# Shaping a minibinder for a bacterial nucleotidyl transferase domain

The binder covers a surface made of aromatic side chains, a strand edged with aspartates, and a neighbouring helix and loop carrying both greasy and charged groups. This surface belongs to a bacterial polymerase nucleotidyl transferase domain-containing protein. All structures and binding effects described here are predictions, and none has been measured.

Target sequence: MKSEELNVFRKLLAPIFRQKNVIKVVLFGSASRGSLTKKSDLDLMIIKETPKRFFDRYEEFDEIHALIKNRAIDILIYTPEELKNMSHRPFIKRILKEGKSIYEH

Starting binder, 80 residues: QRERLRRRLIRERKREIFEFVLRRYAPGYRGNYRRAFDSFMNGDDAFTSPVSDEMKRRIRRLIRLMMPAFEDYIDERLDQ

Predicted structure:
């Protein structure tokens, strides 16, 4: 994804993430590497403190899908503790190393 | 024994992810979710209808992305 497109997504989504007390959002996958077609998926890792069960976290972020309709959006929602506990896994290391921060509180 | 239990817990969590993704991203799906999951795990072509190839790829991807959090949790539980 080009830097200018990335900034458009940052501006569009930041109010949602601020309102929901999100700590950080990392764009990863093909979109983060700049290998984009118009229909490339958006892969977002959302880091948020929450007492909700894993699958119960997703409904409050449905607003993102309403705002961005021309792309598939895959969302992962982890707590800081969960992310810390997974920090040794190659998949997580890759996201943190190669991903692009699109929101940070 | 531990390994057999671990595989069962992993499969159960994959099923939960599969059904979650199907409910959220394919709300028009009218088939039996458990049967669809069993077909998905076996690589069976019966899973393909009426679920699109794009949806199948999305499900596989989301399972791969979500499973590490659960595997760590499962391993911690088994070590207790």
């Amino acid at each position: 994804m080009k830097s200018e497109e990335l900034n458009v997504f940052r501006k569009l989504l930041a109010p949602i993430f601020r309102q929901k007390n999100v700590i950080k959002v990392v764009l990863f996958g093909s979109a983060s590497r700049g290998s984009l077609t118009k229909k490339s998926d958006l892969d977002l890792m959302i880091i948020k403190e929450t007492p909700k069960r894993f699958f119960d976290r997703y409904e409050e972020f449905d607003e993102i899908h309403a705002l961005i309709k021309n792309r598939a959006i895959d969302i992962l929602i982890y707590t800081p503790e969960e992310l810390k506990n997974m920090s040794h896994r190659p998949f997580i290391k890759r996201i943190l190393k190669e991903g692009k921060s699109i929101y940070e509180h | 024994q531990r390994e057999r239990l671990r595989r069962r817990l992993i499969r159960e969590r994959k099923r939960e992810i599969f059904e979650f993704v199907l409910r959220r991203y394919a709300p028009g799906y009218r088939g039996n979710y458990r049967r669809a999951f069993d077909s998905f795990m076996n690589g069976d072509d019966a899973f393909t209808s009426p679920v699109s190839d794009e949806m199948k790829r999305r499900i596989r991807r989301l399972i791969r992305l979500m499973m590490p959090a659960f595997e760590d949790y499962i391993d911690e539980r088994l070590d207790q």

The binder meets the target with its first and third helices. Each candidate makes swaps in the working design, the best binder so far, and is compared with it.

## Helix 3 and the aromatic surface

The first candidate is P68V/A69Y. The binder's P68 only grazes target M86, R89 and F91, while its A69 rests on M86. The modelled interface improves, and both swaps are kept. V68 settles against target F91 and I92, and Y69 reaches target F54, Y78 and E82, hydrogen bonding to the last. The ring probably fills space that alanine leaves empty, and removing proline may steady the helix.

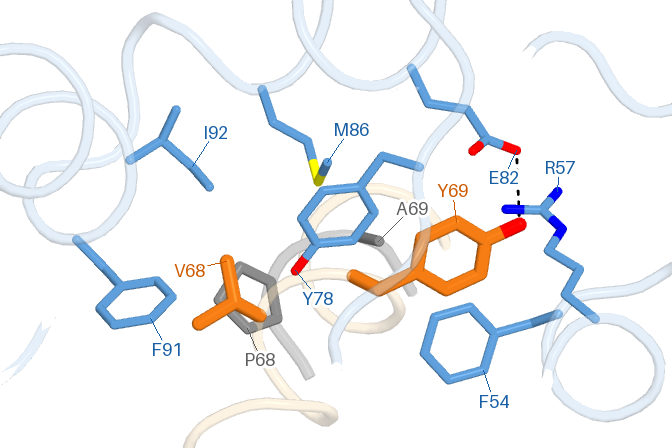
P68V/A69Y near target F54, Y78, E82 and F91, with old side chains gray, new ones orange and target residues blue. These views use one predicted model apiece and draw its polar contacts as dashes; only those that persist from model to model count as bonds in the text.

## The acidic strand and its neighbours

F20L/L62R changes a ring lying on target F55 and Y58 and a leucine touching target D74. The modelled interface deteriorates sharply. Binder R62 gains a salt bridge to target D74 and a hydrogen bond to the I75 backbone, but binder L20 no longer reaches target F55, and binder R24 lets go of target Y58. The new polar contacts seem unable to offset these losses.

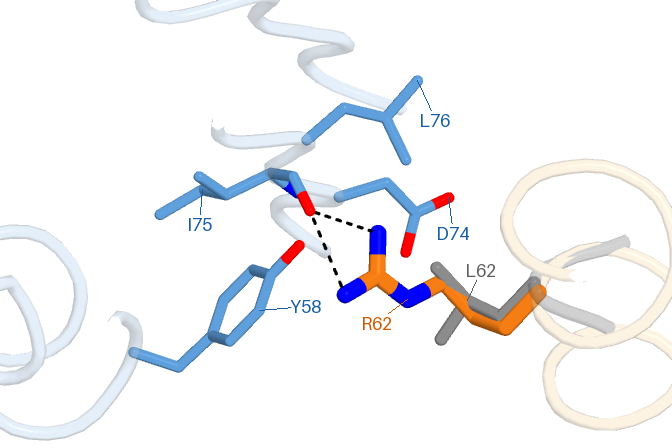
L62R beside target Y58, D74, I75 and L76.

Next comes R61K/E76M. Binder R61 pairs with target D43 and D74, and binder E76 has no lasting contact. Here the modelled interface improves, so the pair joins the working design. K61 keeps those salt bridges and adds target D41, while M76 stays clear of the target for now. Lysine's compact charged tip may fit better among the aspartates, although the methionine could contribute indirectly.

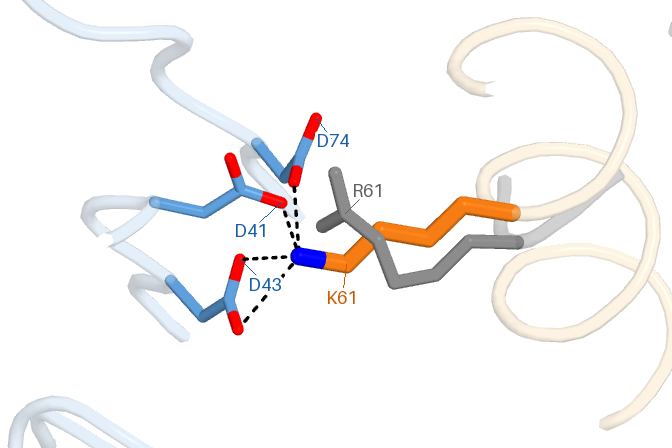
R61K among target D41, D43 and D74.

F20R/R58Y replaces the binder's ring on target F55 and Y58, along with an arginine that touches target A72, bonds to the I73 backbone and pairs with D74. A large deterioration follows, leaving no reliable modelled arrangement. Putting a charge on an aromatic patch and removing one from an acidic patch could each be responsible.

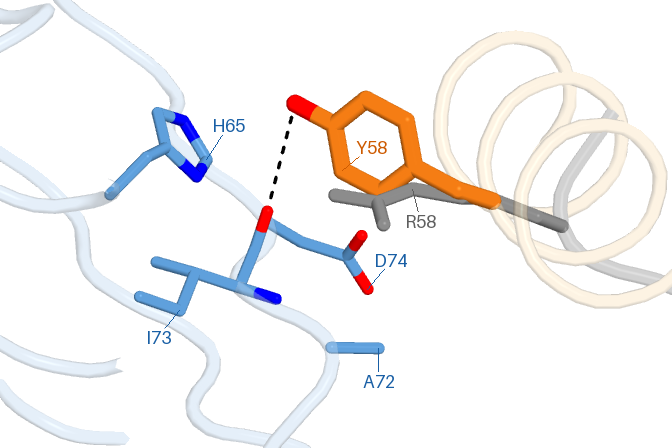
R58Y near target A72, I73 and D74.

## Around the target's M86 and R89

In V68P/Y69P, the binder gives up a valine on target F91 and a tyrosine spanning target F54, Y78, E82 and M86. The modelled interface deteriorates. P68 touches target R89 and F91, but P69 retains only Y78 and M86. Proline has less reach than tyrosine and cannot donate a helical hydrogen bond, so both coverage and helix shape probably suffer.

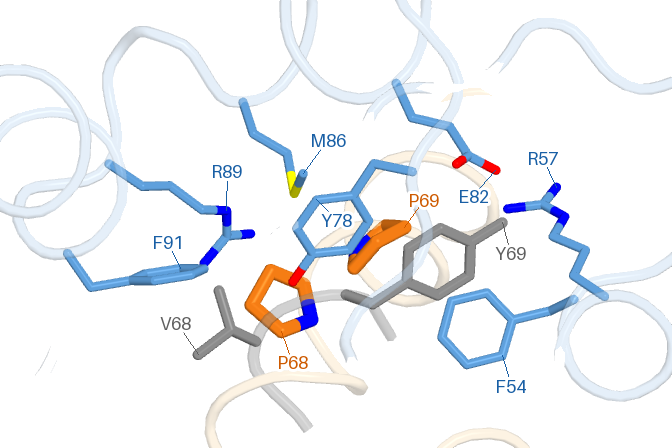
V68P/Y69P facing target F54, Y78, M86 and F91.

R24M/V68P alters the binder's salt bridge to target D62 and its valine on target F91. This candidate's modelled interface also deteriorates. M24 merely brushes target D62, and P68 rests on target R89 in place of F91. Either the lost polar pairing or the lost hydrophobic contact could account for it.

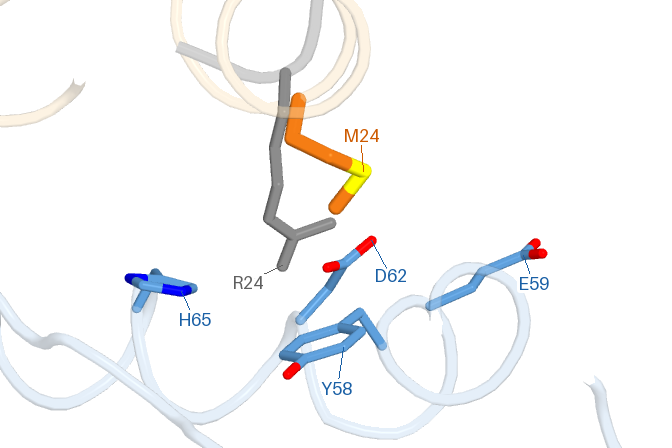
R24M near target Y58, D62 and H65.

R58Y/Y69P combines swaps at the arginine holding target I73 and D74 and the tyrosine bonded to target E82. The modelled interface deteriorates badly. The binder's new Y58 touches only target A72, P69 loses target E82, and binder F70 leaves target F54 and F55. Both R58Y candidates fare very poorly, suggesting that the arginine is an anchor, though it never changes alone.

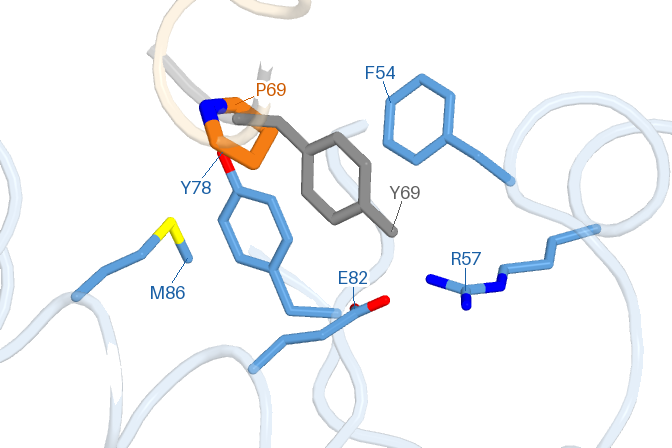
Y69P near target F54, Y78, E82 and M86.

With E16D/D72T, the starting points are a glutamate against target F55 and an aspartate that touches target M86, bonds to H88 and pairs with R89. The modelled interface improves, and both swaps are carried forward. D16 still meets target F55, while T72 lies on target M86 and hydrogen bonds to R89. Binder Y73 now reaches target E82 and N85, and V68 touches target R89. Threonine's methyl and hydroxyl may suit this mixed surface, but its effect is not separated from that of E16D.

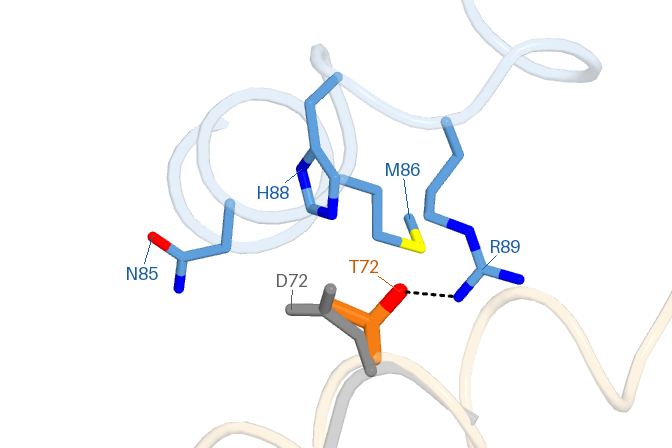
D72T beside target N85, M86, H88 and R89.

## The target's F54–H65 helix and the residues facing it

D16E/R24P changes the aspartate on target F55 and an arginine that lies along target Y58, bonds to its backbone and pairs with D62. The deterioration is severe, and the model finds no convincing placement for the binder. Earlier working designs tolerate E16, so suspicion falls on proline, which removes the long polar side chain and may distort helix 1.

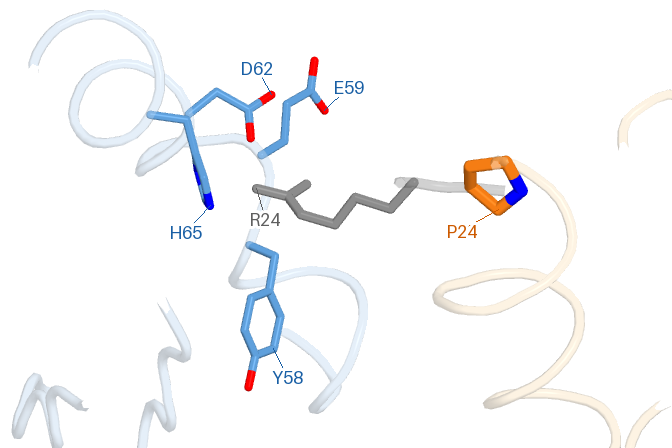
R24P in superimposed designs, near target Y58, D62 and H65.

R24Y/E71Y exchanges that same arginine and a glutamate paired with target R89. The modelled interface is essentially unchanged, and the working design stays. Y24 keeps the contacts with target Y58, hydrogen bonds to D62 and touches H65, while Y71 has a backbone hydrogen bond with target R89. Reach and hydrogen bonding appear able to stand in for charge at binder position 24.

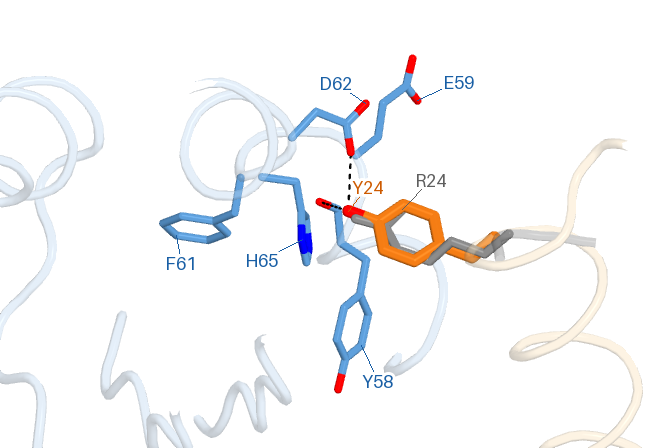
R24Y alongside target Y58, D62 and H65.

The swaps in K61R/M66E involve the lysine among target D41, D43 and D74 and a methionine against target F54 and Y58. The modelled interface deteriorates greatly, with no dependable binding geometry. Since the starting binder accommodates R61, the likelier cause is E66, whose carboxylate would be costly to bury against aromatic rings.

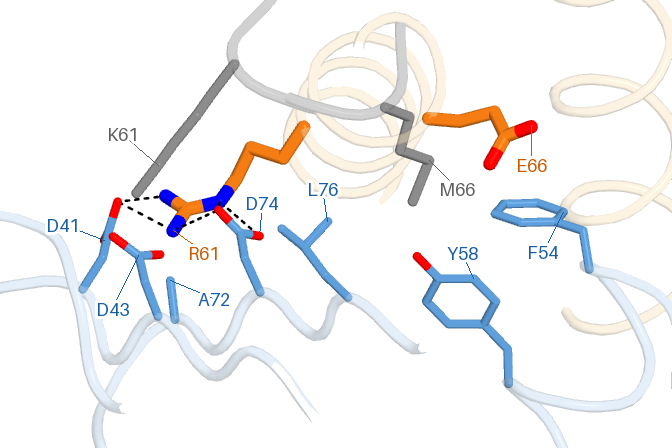
K61R/M66E near target D41, D43, D74, F54 and Y58.

F20I/Y69S shrinks two binder rings, one on target F55 and Y58, the other across target F54, Y78, E82 and M86. The modelled interface deteriorates, and the binder shifts. I20 still touches both its partners, while S69 meets target L76 and hydrogen bonds to Y78. Binder R58 loses target I73 and D74. The binder may be sliding into the room the tyrosine leaves, at the expense of its hold on the strand.

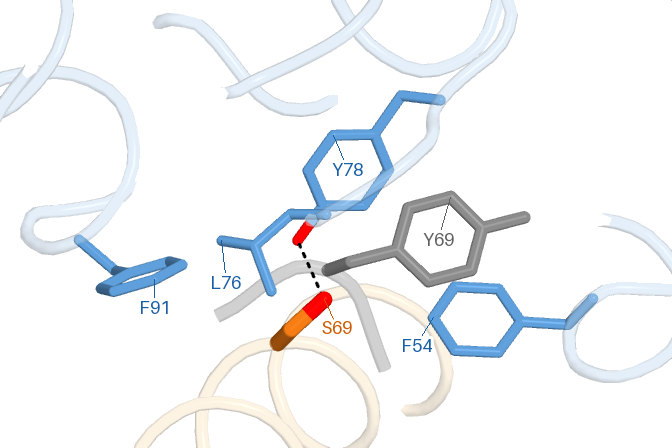
Y69S in superimposed designs, near target F54, L76, Y78 and F91.

## Helix 3 from centre to rim

Y69F/E71L removes the hydroxyl that bonds to target E82 and the charge that pairs with target R89. Little changes in the modelled interface, and neither swap is adopted. F69 covers the same target residues as tyrosine, and L71 has a backbone hydrogen bond with target R89. The ring therefore seems to matter more than its hydroxyl, and the binder's E71 salt bridge looks dispensable.

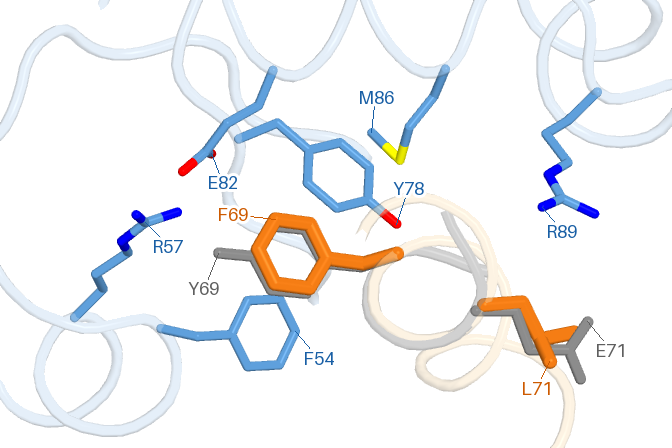
Y69F/E71L near target F54, Y78, E82 and R89.

In Y69P/T72D, the binder changes that broadly contacting tyrosine and the threonine on target M86 and R89. The result is a steep deterioration of the modelled interface. P69 keeps only target Y78 and M86, D72 pairs with target R89 but leaves M86, and binder V68 loses target R89 and F91. A salt bridge apparently cannot repay so much disturbed packing.

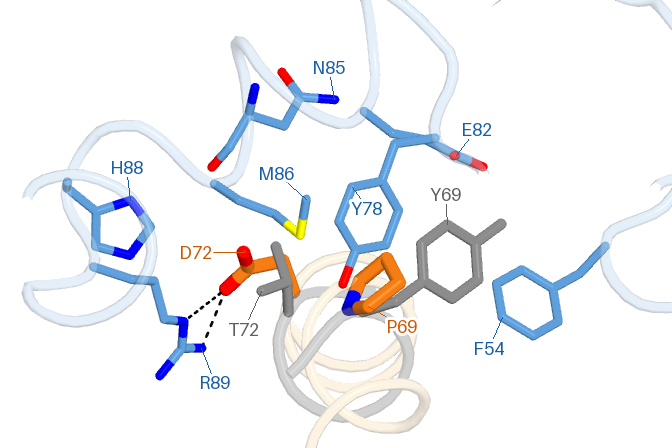
Y69P/T72D facing target Y78, E82, M86 and R89.

R24N/T72M replaces the arginine on target Y58 and D62 and the threonine bonded to target R89. The modelled interface deteriorates with this pair. N24 makes no lasting contact, probably because it is too short. M72 touches target N85 and M86 without the hydrogen bond, and binder Y73 loses target E82 and N85, perhaps displaced by its bulkier neighbour.

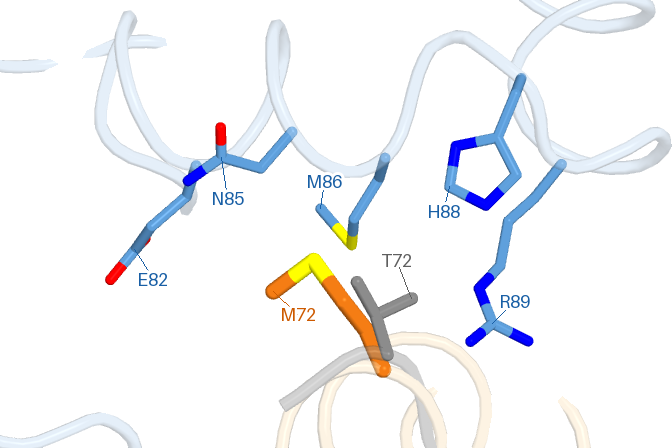
T72M beside target N85, M86 and R89.

For R34D/Y73Q, the old residues are a helix 2 arginine with no regular target partner and a tyrosine touching target E82 and bonding to N85. The modelled interface holds about level, so the working design remains. Neither new residue engages the target, although binder T72 picks up target N85. The Y73 contacts seem to add little.

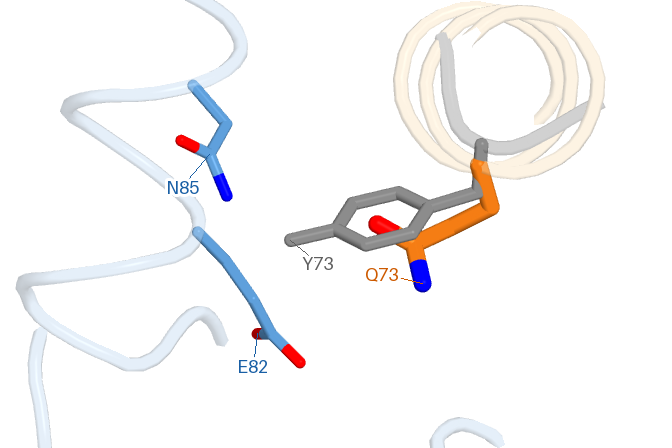
Y73Q near target E82 and N85.

F20I/Y69L puts aliphatic side chains in place of the ring on target F55 and Y58 and the ring on target F54, Y78, E82 and M86. The modelled interface deteriorates drastically, and the binder's position becomes uncertain. F20I does less harm when paired with serine at 69, so being hydrophobic is evidently not enough there. Branched leucine may neither mimic a flat ring nor allow the shift seen with serine.

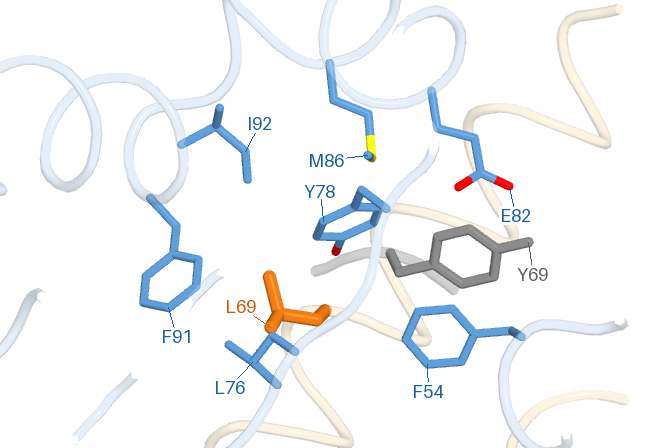
Y69L near target F54, L76, Y78 and M86.

## The edge near the target's D41 and A72

E54K/R57H changes a binder glutamate that skims target A72 and a binder arginine paired with target D41. There is no appreciable change in the modelled interface, and the swaps are not kept. Neither K54 nor H57 holds a target contact. The lost salt bridge may be redundant, since binder K61 also pairs with target D41.

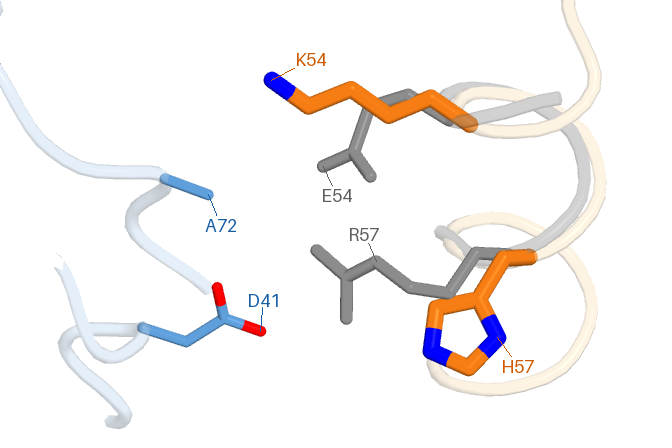
E54K/R57H near target D41 and A72.

## What this target wants from a binder

The best design carries E16D/R61K/P68V/A69Y/D72T/E76M. Its modelled interface is confidently predicted and greatly improved over the start, with binder M76 now touching target N85.

Final sequence: QRERLRRRLIRERKRDIFEFVLRRYAPGYRGNYRRAFDSFMNGDDAFTSPVSDEMKRRIRKLIRLMMVYFETYIDMRLDQ

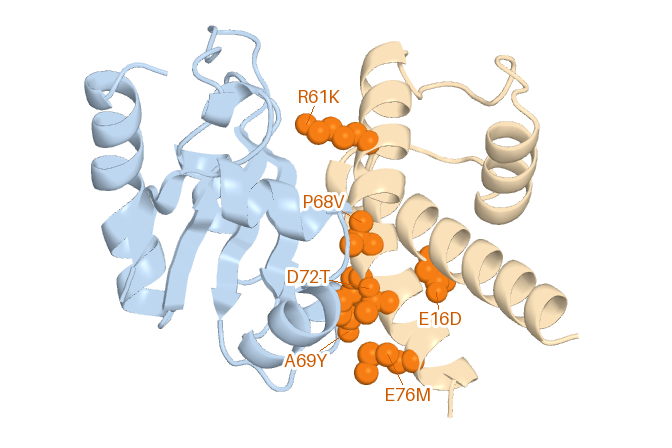
The final complex, with the target pale blue, the binder pale orange and side chains that differ from the start as orange spheres.

Because the swaps come in pairs, most lessons about single positions are inferences. The predictions favor a hydrophobic centre: binder F20, M66 and F70 against target F54, F55 and Y58, with L65 and V68 by target F91. Binder position 69 does best with an aromatic ring, either tyrosine or phenylalanine, spanning target F54, Y78, E82 and M86.

Around that centre, they favor arginine at binder position 58 and lysine at 61 for the target's aspartates. Position 24 suits a long hydrogen-bonding side chain, arginine or tyrosine, that reaches target Y58 and D62. Threonine is the preferred residue at 72, between target M86 and R89. Binder positions 34, 54, 57, 71 and 73 appear more forgiving.

The predictions argue against proline at binder positions 24, 68 and 69, charge at 20 or 66, smaller replacements for the rings at 20 and 69, and giving up central packing to gain a salt bridge.